The starting design was a 67-residue minibinder that laid two helices against a largely helical surface of its target, a zinc metalloprotease from Archaea. Every structure and binding effect described here came from computation, and none was measured at the bench.

The target's sequence was: MIPEFHEIPAKDIMDKRVWDLPLIEKDASINSVLSILTESDHVWVVESKESRTLVGIITEHDILNIFSPTKKVSYFGVPDKKSLHYETFEKAEQIMSINPVRCEPDDKVEDALNNMVRHRIRRIPVVENDKIIGEITLHHLIGKFYAFIKTSIKK

The binder began as: SRKELKKWAFKFADKLIELLRDLLEEVDEEPEAGSGNGVFVYDYKELKEDLELVERMYREVKEEFDQ

Here is the predicted structure of the unmutated complex.
Amino acid sequence: MIPEFHEIPAKDIMDKRVWDLPLIEKDASINSVLSILTESDHVWVVESKESRTLVGIITEHDILNIFSPTKKVSYFGVPDKKSLHYETFEKAEQIMSINPVRCEPDDKVEDALNNMVRHRIRRIPVVENDKIIGEITLHHLIGKFYAFIKTSIKK
Amino acid sequence: SRKELKKWAFKFADKLIELLRDLLEEVDEEPEAGSGNGVFVYDYKELKEDLELVERMYREVKEEFDQ
């Protein structure tokens, strides 16, 4: 009997290249963050690389919005001078979004998708005992789903 | 059963399409080609390709199980 896709746990569908997860420590330099973002559209922020305790996320869009001098009278009137001086931010934790929405290894993939829909996010970390062990991205999920359907339909 | 797989597949694909369209609405308007707006062009293109893939999947499931 082939298990239904929606009952598959997150640990079985997540990207299992744990050593390839884009990680950075919370007290790492902004230049280190930017270096990772040349090759990834996001980076997970951890307490330390030993613990992998997940504390935040920084996305490429977040960086561009924070450091753009044209960002934005339209939000709050006169532009905040902070958008012009990324040199005063020294650490990843100063610019990260804290406590990202997460799932656990045994959570169902359908529940992870529901969280993505509710929060309008395209990636969700898989966390066990506060330690990030993988991620599910919308792109990866779509690929896995397509492969599953193609296999199941042909049988 | 295969009927239940088909019903669930359409429902799951509908959720994927909903999310992809919501995300595309939040991305800046499609930039002019070659105008130096590469970061947002990349995100937009990836989301569009994913939406097209899910829509193709939808049609393939329908064709396979159409009855």

On the binder's first helix, Trp8, Phe12, Leu16, Leu19 and Leu20 covered a hydrophobic patch that included the target's Phe5, Leu113, Leu138, Ile142 and Phe145. The second helix ran from the target's His61 past His139 and Tyr146 to Ile153, with salt bridges to the target's Arg122 and Lys150. A script chose edits to the binder, and each mutant was compared with its parent, the best design up to that point.

The first mutant, with leucine 5 to methionine, leucine 20 to phenylalanine and leucine 47 to glycine, was predicted to bind far worse. Leu5 had rested against the target's Phe148 and Ser152, and Leu20 against its Leu138 and Ile142. The mutant could not be placed reliably. A crowding ring or a helix loosened by glycine may have been responsible.

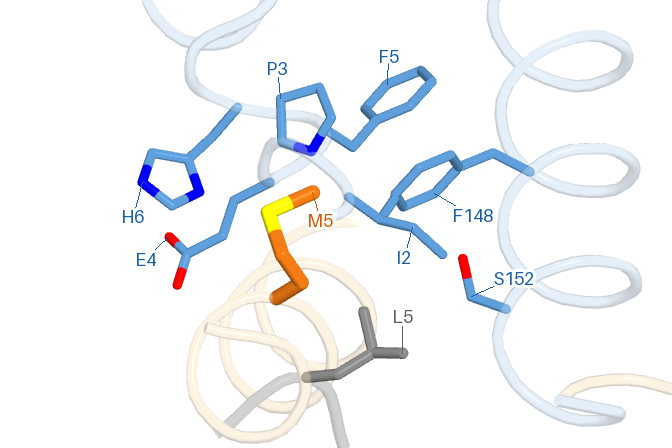
Leucine 5 to methionine is overlaid on the parent's pose near the target's Phe148 and Ser152, with the old side chain gray, the new one orange and target residues blue. In every panel, a dashed line is a polar contact in that particular model; a bond that most other predictions lack is treated as absent in the text.

Leucine 53 to tryptophan, together with glutamate 60 to isoleucine, was predicted to be deleterious, and the pose became uncertain. Tryptophan was perhaps too bulky for Leu53's place against the target's Ile142 and Tyr146, while isoleucine could not replace the salt bridge to the target's Lys150.

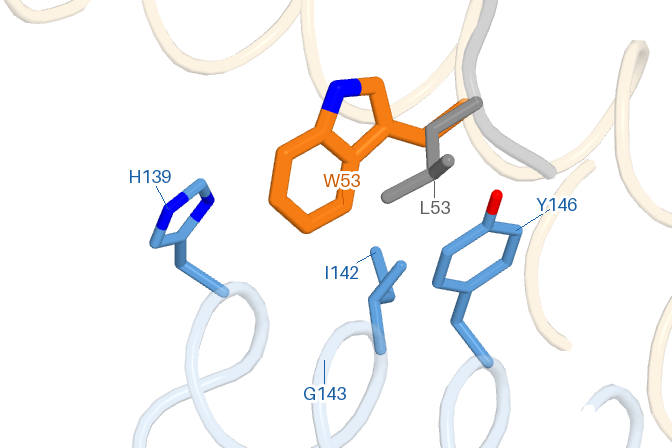
Leucine 53 to tryptophan is shown with the target's Ile142 and Tyr146.

Tryptophan 8 to asparagine and aspartate 43 to glutamate were expected to enhance affinity, and this mutant became the parent. Asn8 gave up the ring's contacts with the target's Phe5 and Phe145, stayed against His6 and hydrogen-bonded to Glu4. Glu43 kept the salt bridge to the target's Arg122. Binder Phe12 now reached the target's Val109, so a smaller neighbour may have let it settle differently.

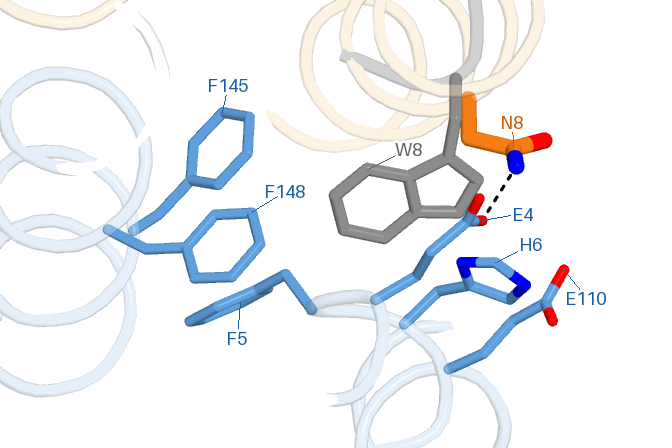
Tryptophan 8 to asparagine is shown with the target's Glu4, Phe5, His6 and Phe145.

With asparagine 8 to glutamine and glutamate 18 to aspartate, the next mutant was expected to be a weaker binder. The longer Gln8 still hydrogen-bonded to the target's Glu4 but left His6, and the shorter Asp18 lost a faint touch on the target's Val117. Farther away, binder Val61 parted from the target's Ile149.

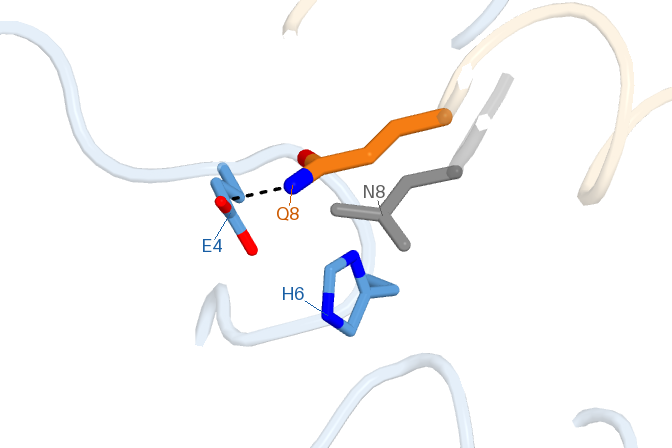
Asparagine 8 to glutamine is shown with the target's Glu4 and His6.

Lysine 11 to arginine, paired with methionine 57 to isoleucine, was predicted to be beneficial, and both were carried forward. Lys11 had made no lasting contact, whereas arginine, with its greater reach, formed a salt bridge to the target's Glu110. Ile57 stayed against the target's Phe145 and Tyr146 and added Ile149. Either gain could have mattered.

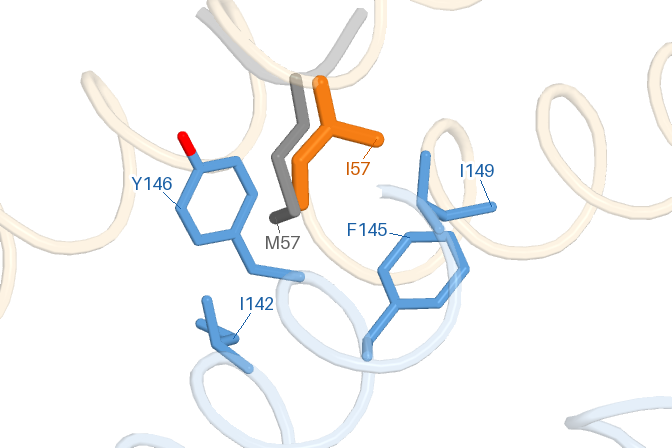
Methionine 57 to isoleucine is shown with the target's Phe145, Tyr146 and Ile149.

A mutant combining alanine 9 to arginine, phenylalanine 12 to methionine and leucine 53 to threonine was predicted to bind better, and it took over as parent. Alanine had only grazed the target, but Arg9 lay along the target's Ile149, formed a salt bridge with Glu4 and hydrogen-bonded to Ser152. Met12 held most of the old hydrophobic site, exchanging the target's Val109 and Leu141 for Glu110. Thr53 kept leucine's partners, while binder Ile57 lost the target's Ile149. Arginine's new bonds offered a plausible explanation, though the edits were not tested separately.

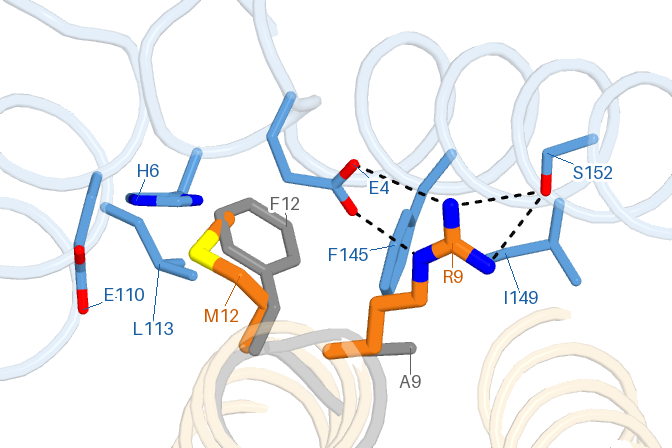
Phenylalanine 12 to methionine and alanine 9 to arginine are shown with the target's Glu4, Leu113, Phe145, Ile149 and Ser152.

Alanine 13 to isoleucine, leucine 20 to alanine and aspartate 50 to glutamine were predicted to be very harmful, and no dependable pose emerged. Alanine probably could not cover the target's Leu138 and Ile142 as Leu20 had, and isoleucine added bulk close to its Phe145. Asp50's hydrogen bond to the target's His139 was also at stake.

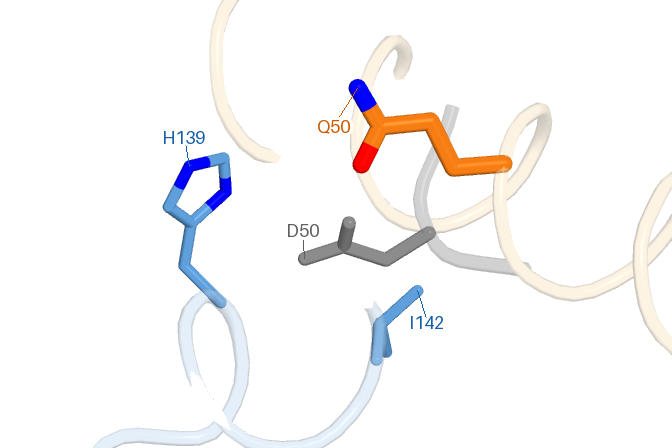
Aspartate 50 to glutamine is shown with the target's His139 and Ile142.

Arginine 9 to isoleucine, methionine 12 to glutamine and aspartate 50 to glutamine gave what was expected to be a much weaker binder. Its placement was unresolved, leaving only inference: isoleucine had no charge for the target's Glu4, and glutamine put a polar group among the target's Phe5, Leu113 and Phe145.

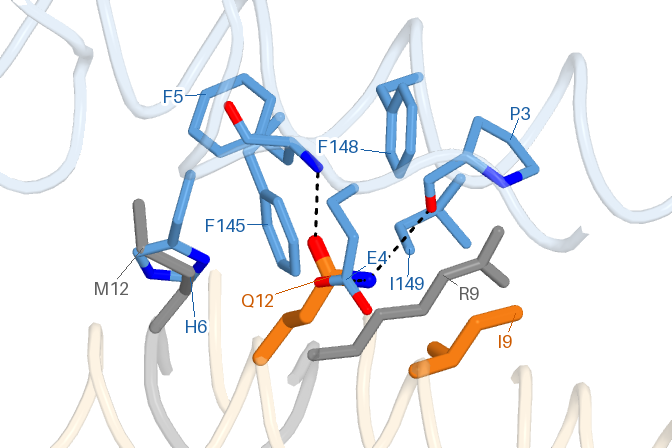
Methionine 12 to glutamine and arginine 9 to isoleucine are shown with the target's Glu4, Phe5, Phe145 and Ile149.

Asparagine 8 to leucine, arginine 9 to methionine and glutamate 26 to glutamine were expected to reduce affinity sharply. Leu8 touched the target's Glu4 and His6, and Gln26 remained at the fringe of its Arg120. Met9 still met the target's Ile149 but lost the bonds to Glu4 and Ser152, suggesting that a long hydrophobic chain supplied only part of what arginine had.

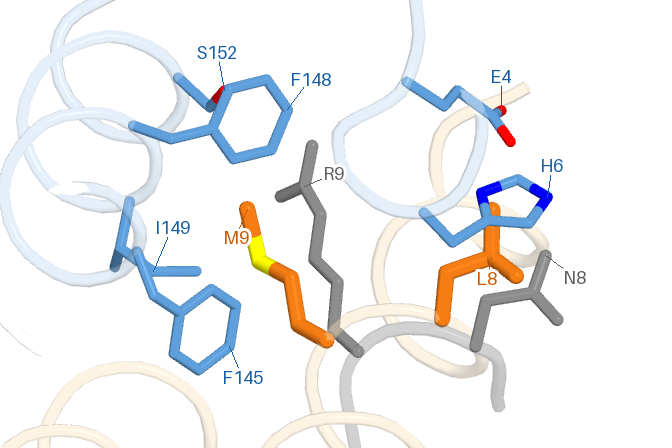
Arginine 9 to methionine and asparagine 8 to leucine are shown with the target's Glu4, His6, Ile149 and Ser152.

The mutant with arginine 9 to lysine and leucine 23 to phenylalanine was predicted to bind worse. Lysine preserved the salt bridge to the target's Glu4 but missed Ser152, perhaps because it lacked arginine's broad hydrogen-bonding head. Phe23 spread from the target's Arg122 onto Arg120 and Ile121, while binder Leu19 lost Arg120, so the ring may have displaced a useful contact.

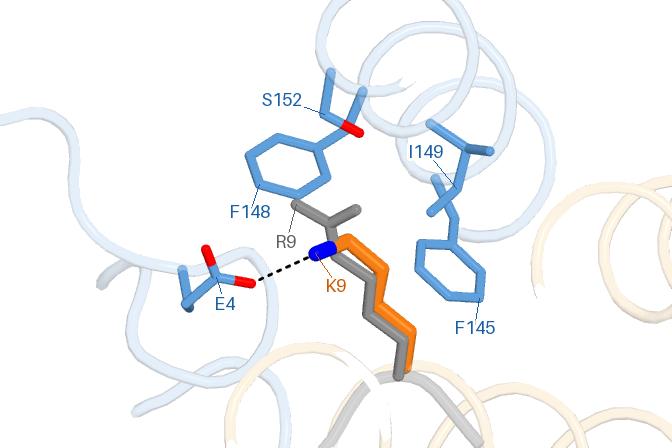
Arginine 9 to lysine is shown with the target's Glu4, Ile149 and Ser152.

Glutamate 18 to lysine, tyrosine 42 to lysine and glutamate 64 to tyrosine were predicted to be helpful, and all passed into the new parent. Their own partners did not explain why: position 18 still met the target's Val117, position 64 still met its Ile153, and position 42 had none. Tyrosine may have offered Ile153 a better hydrophobic face. Elsewhere, binder Glu46 gained a salt bridge to the target's Arg122, and Leu23 reached its Arg120.

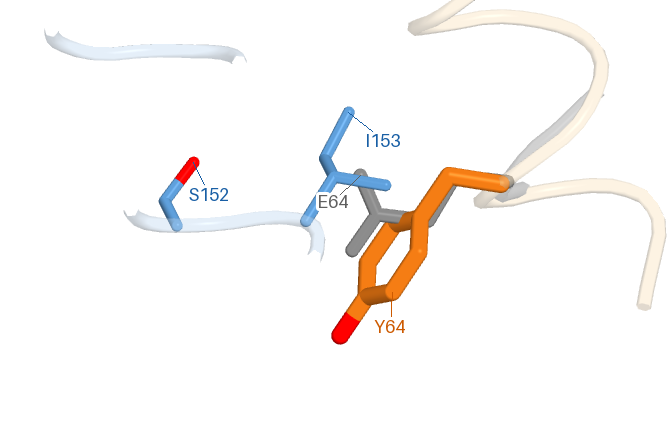
Glutamate 64 to tyrosine is shown with the target's Ser152 and Ile153.

Phenylalanine 10 to methionine with glutamate 30 to leucine was predicted to be strongly deleterious, and the pose was no longer trustworthy. Neither the first-helix Phe10 nor the loop's Glu30 had held the target, so contacts gave no explanation. The binder's own fold may have suffered.

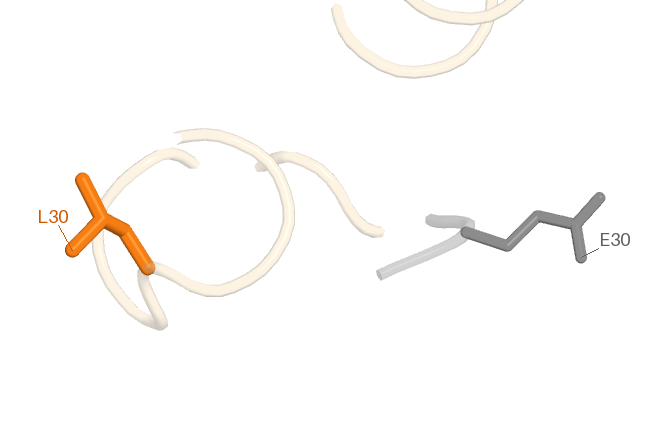
Glutamate 30 to leucine is overlaid on the parent's pose, with no target residue near enough to draw.

Glutamate 29 to alanine plus aspartate 50 to glutamine was predicted to bind far worse, with no convincing placement. Glu29 sat in the loop without a steady partner. Only Asp50 had engaged the target, at His139 and Ile142, but that did not establish which edit was responsible.

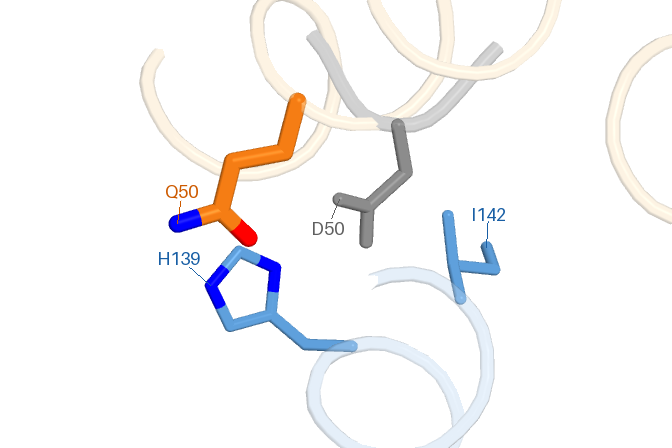
Aspartate 50 to glutamine is overlaid on the parent's pose beside the target's His139 and Ile142.

Aspartate 50 to glutamine, now with arginine 56 to glutamine and tyrosine 58 to glutamate, was predicted to be about neutral, and the parent stayed. Gln50 lost the target's His139 but kept Ile142, Gln56 left its Tyr146, and position 58 remained out of contact. New hydrophobic contacts, including binder Leu16 with the target's Leu141, may have compensated. The His139 hydrogen bond therefore seemed dispensable in this setting.

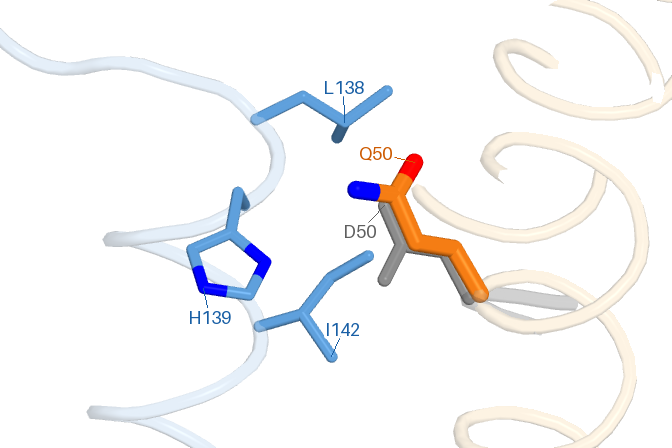
Aspartate 50 to glutamine is shown with the target's Leu138, His139 and Ile142.

Alanine 13 to phenylalanine, phenylalanine 40 to glutamine and threonine 53 to valine were expected to reduce affinity greatly. Phe13 pressed against the target's Phe145, but Gln40 only brushed its His61 and Val53 lost its Tyr146. Binder Leu16 also left the target's Ile142, and Leu19 and Asp22 left its Arg120, as though the added ring had pried the first helix away.

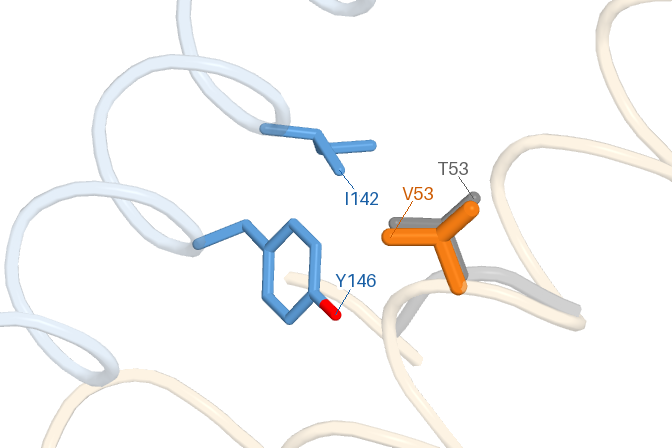
Threonine 53 to valine is shown with the target's Ile142 and Tyr146.

Leucine 16 to tyrosine and glutamate 46 to glutamine produced a mutant expected to be a far weaker binder, whose position could not be pinned down. Tyrosine was probably too large and polar for the space among the target's Leu113, Ile142 and Phe145. Glutamine also removed the charge that had paired with the target's Arg122.

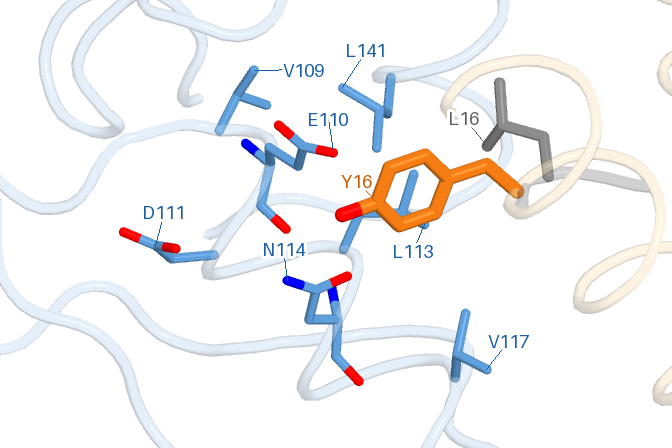
Leucine 16 to tyrosine is overlaid on the parent's pose near the target's Leu113 and Leu141.

Leucine 16 to isoleucine with phenylalanine 40 to histidine was predicted to be essentially harmless, though it did not displace the parent. Isoleucine, of the same size and hydrophobic character, kept all of leucine's partners. His40 only skimmed the target's His61, which suggested some tolerance at that edge.

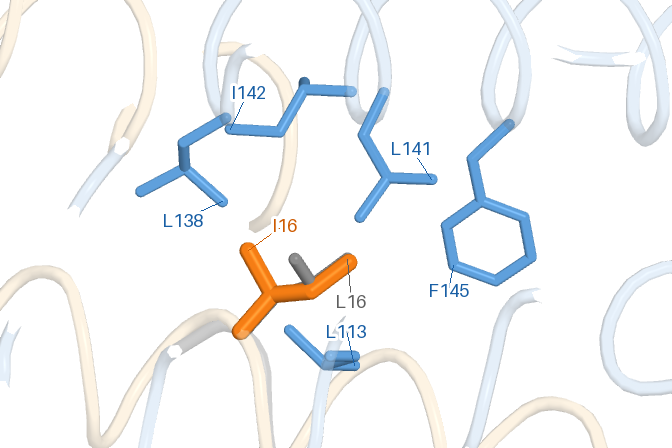
Leucine 16 to isoleucine is shown with the target's Leu113, Ile142 and Phe145.

Glycine 38 to proline, alongside aspartate 50 to glutamine, was predicted to be very harmful and left the pose in doubt. Gly38 had no stable contact with the target, but proline could have distorted the second helix just before binder Val39 and Phe40. Since Gln50 had been tolerated once, backbone strain was a reasonable but unproven suspect.

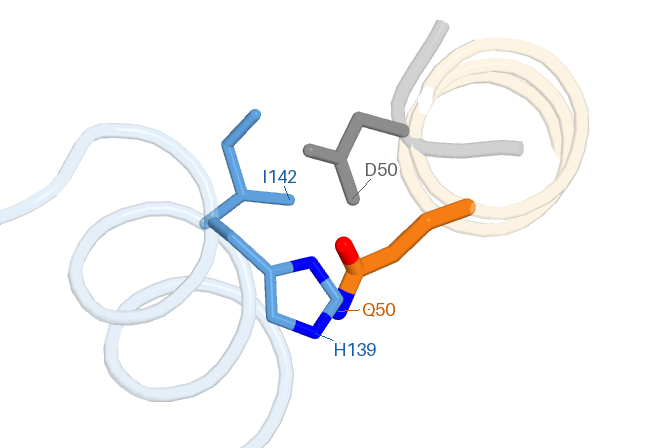
Aspartate 50 to glutamine is overlaid on the parent's pose next to the target's His139 and Ile142.

The best design overall was thus the eleventh mutant, which had a confidently modelled interface and was predicted to bind far better than the start. It had accumulated Asn8, Arg9, Arg11, Met12, Lys18, Lys42, Glu43, Thr53, Ile57 and Tyr64.

Its sequence was: SRKELKKNRFRMADKLIKLLRDLLEEVDEEPEAGSGNGVFVKEYKELKEDLETVERIYREVKEYFDQ

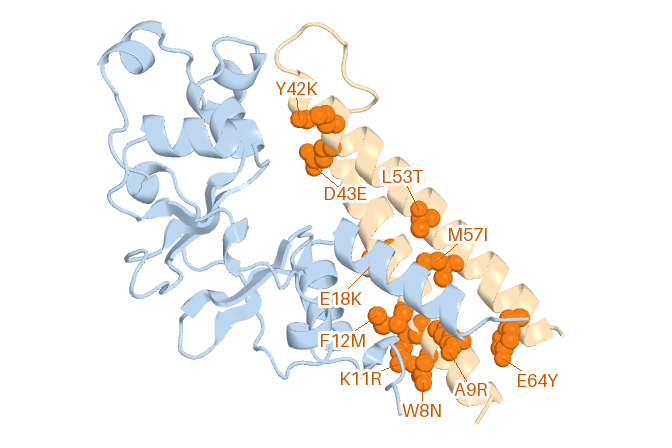
The whole final complex is shown with the target pale blue, the binder pale orange and the side chains that differ from the start as orange spheres.

Taken together, the predictions favored a hydrophobic centre of moderate bulk. Binder positions 12, 16, 19 and 20 covered the target's Phe5, Leu113, Leu138, Ile142 and Phe145, with methionine or phenylalanine at 12, leucine or isoleucine at 16, and leucine at 19 and 20. Beside them, Thr53, Val54 and Ile57 covered the target's stretch from Ile142 to Tyr146, and Tyr64 met its Ile153.

Around that centre, they favored complementary charges: binder Arg9 for the target's Glu4 and Ser152, Arg11 and Lys15 for Glu110, and acidic side chains at 22, 43, 46 and 60 for the target's Arg120, Arg122 and Lys150. Asparagine suited position 8, and aspartate was the safer choice at 50.

Because edits always came in groups, the warnings were tentative. The predictions argued against replacing Arg9, enlarging Ala13, putting large rings at 16, 20 or 53, shrinking Leu20, making position 12 polar, and introducing glycine or proline into the second helix.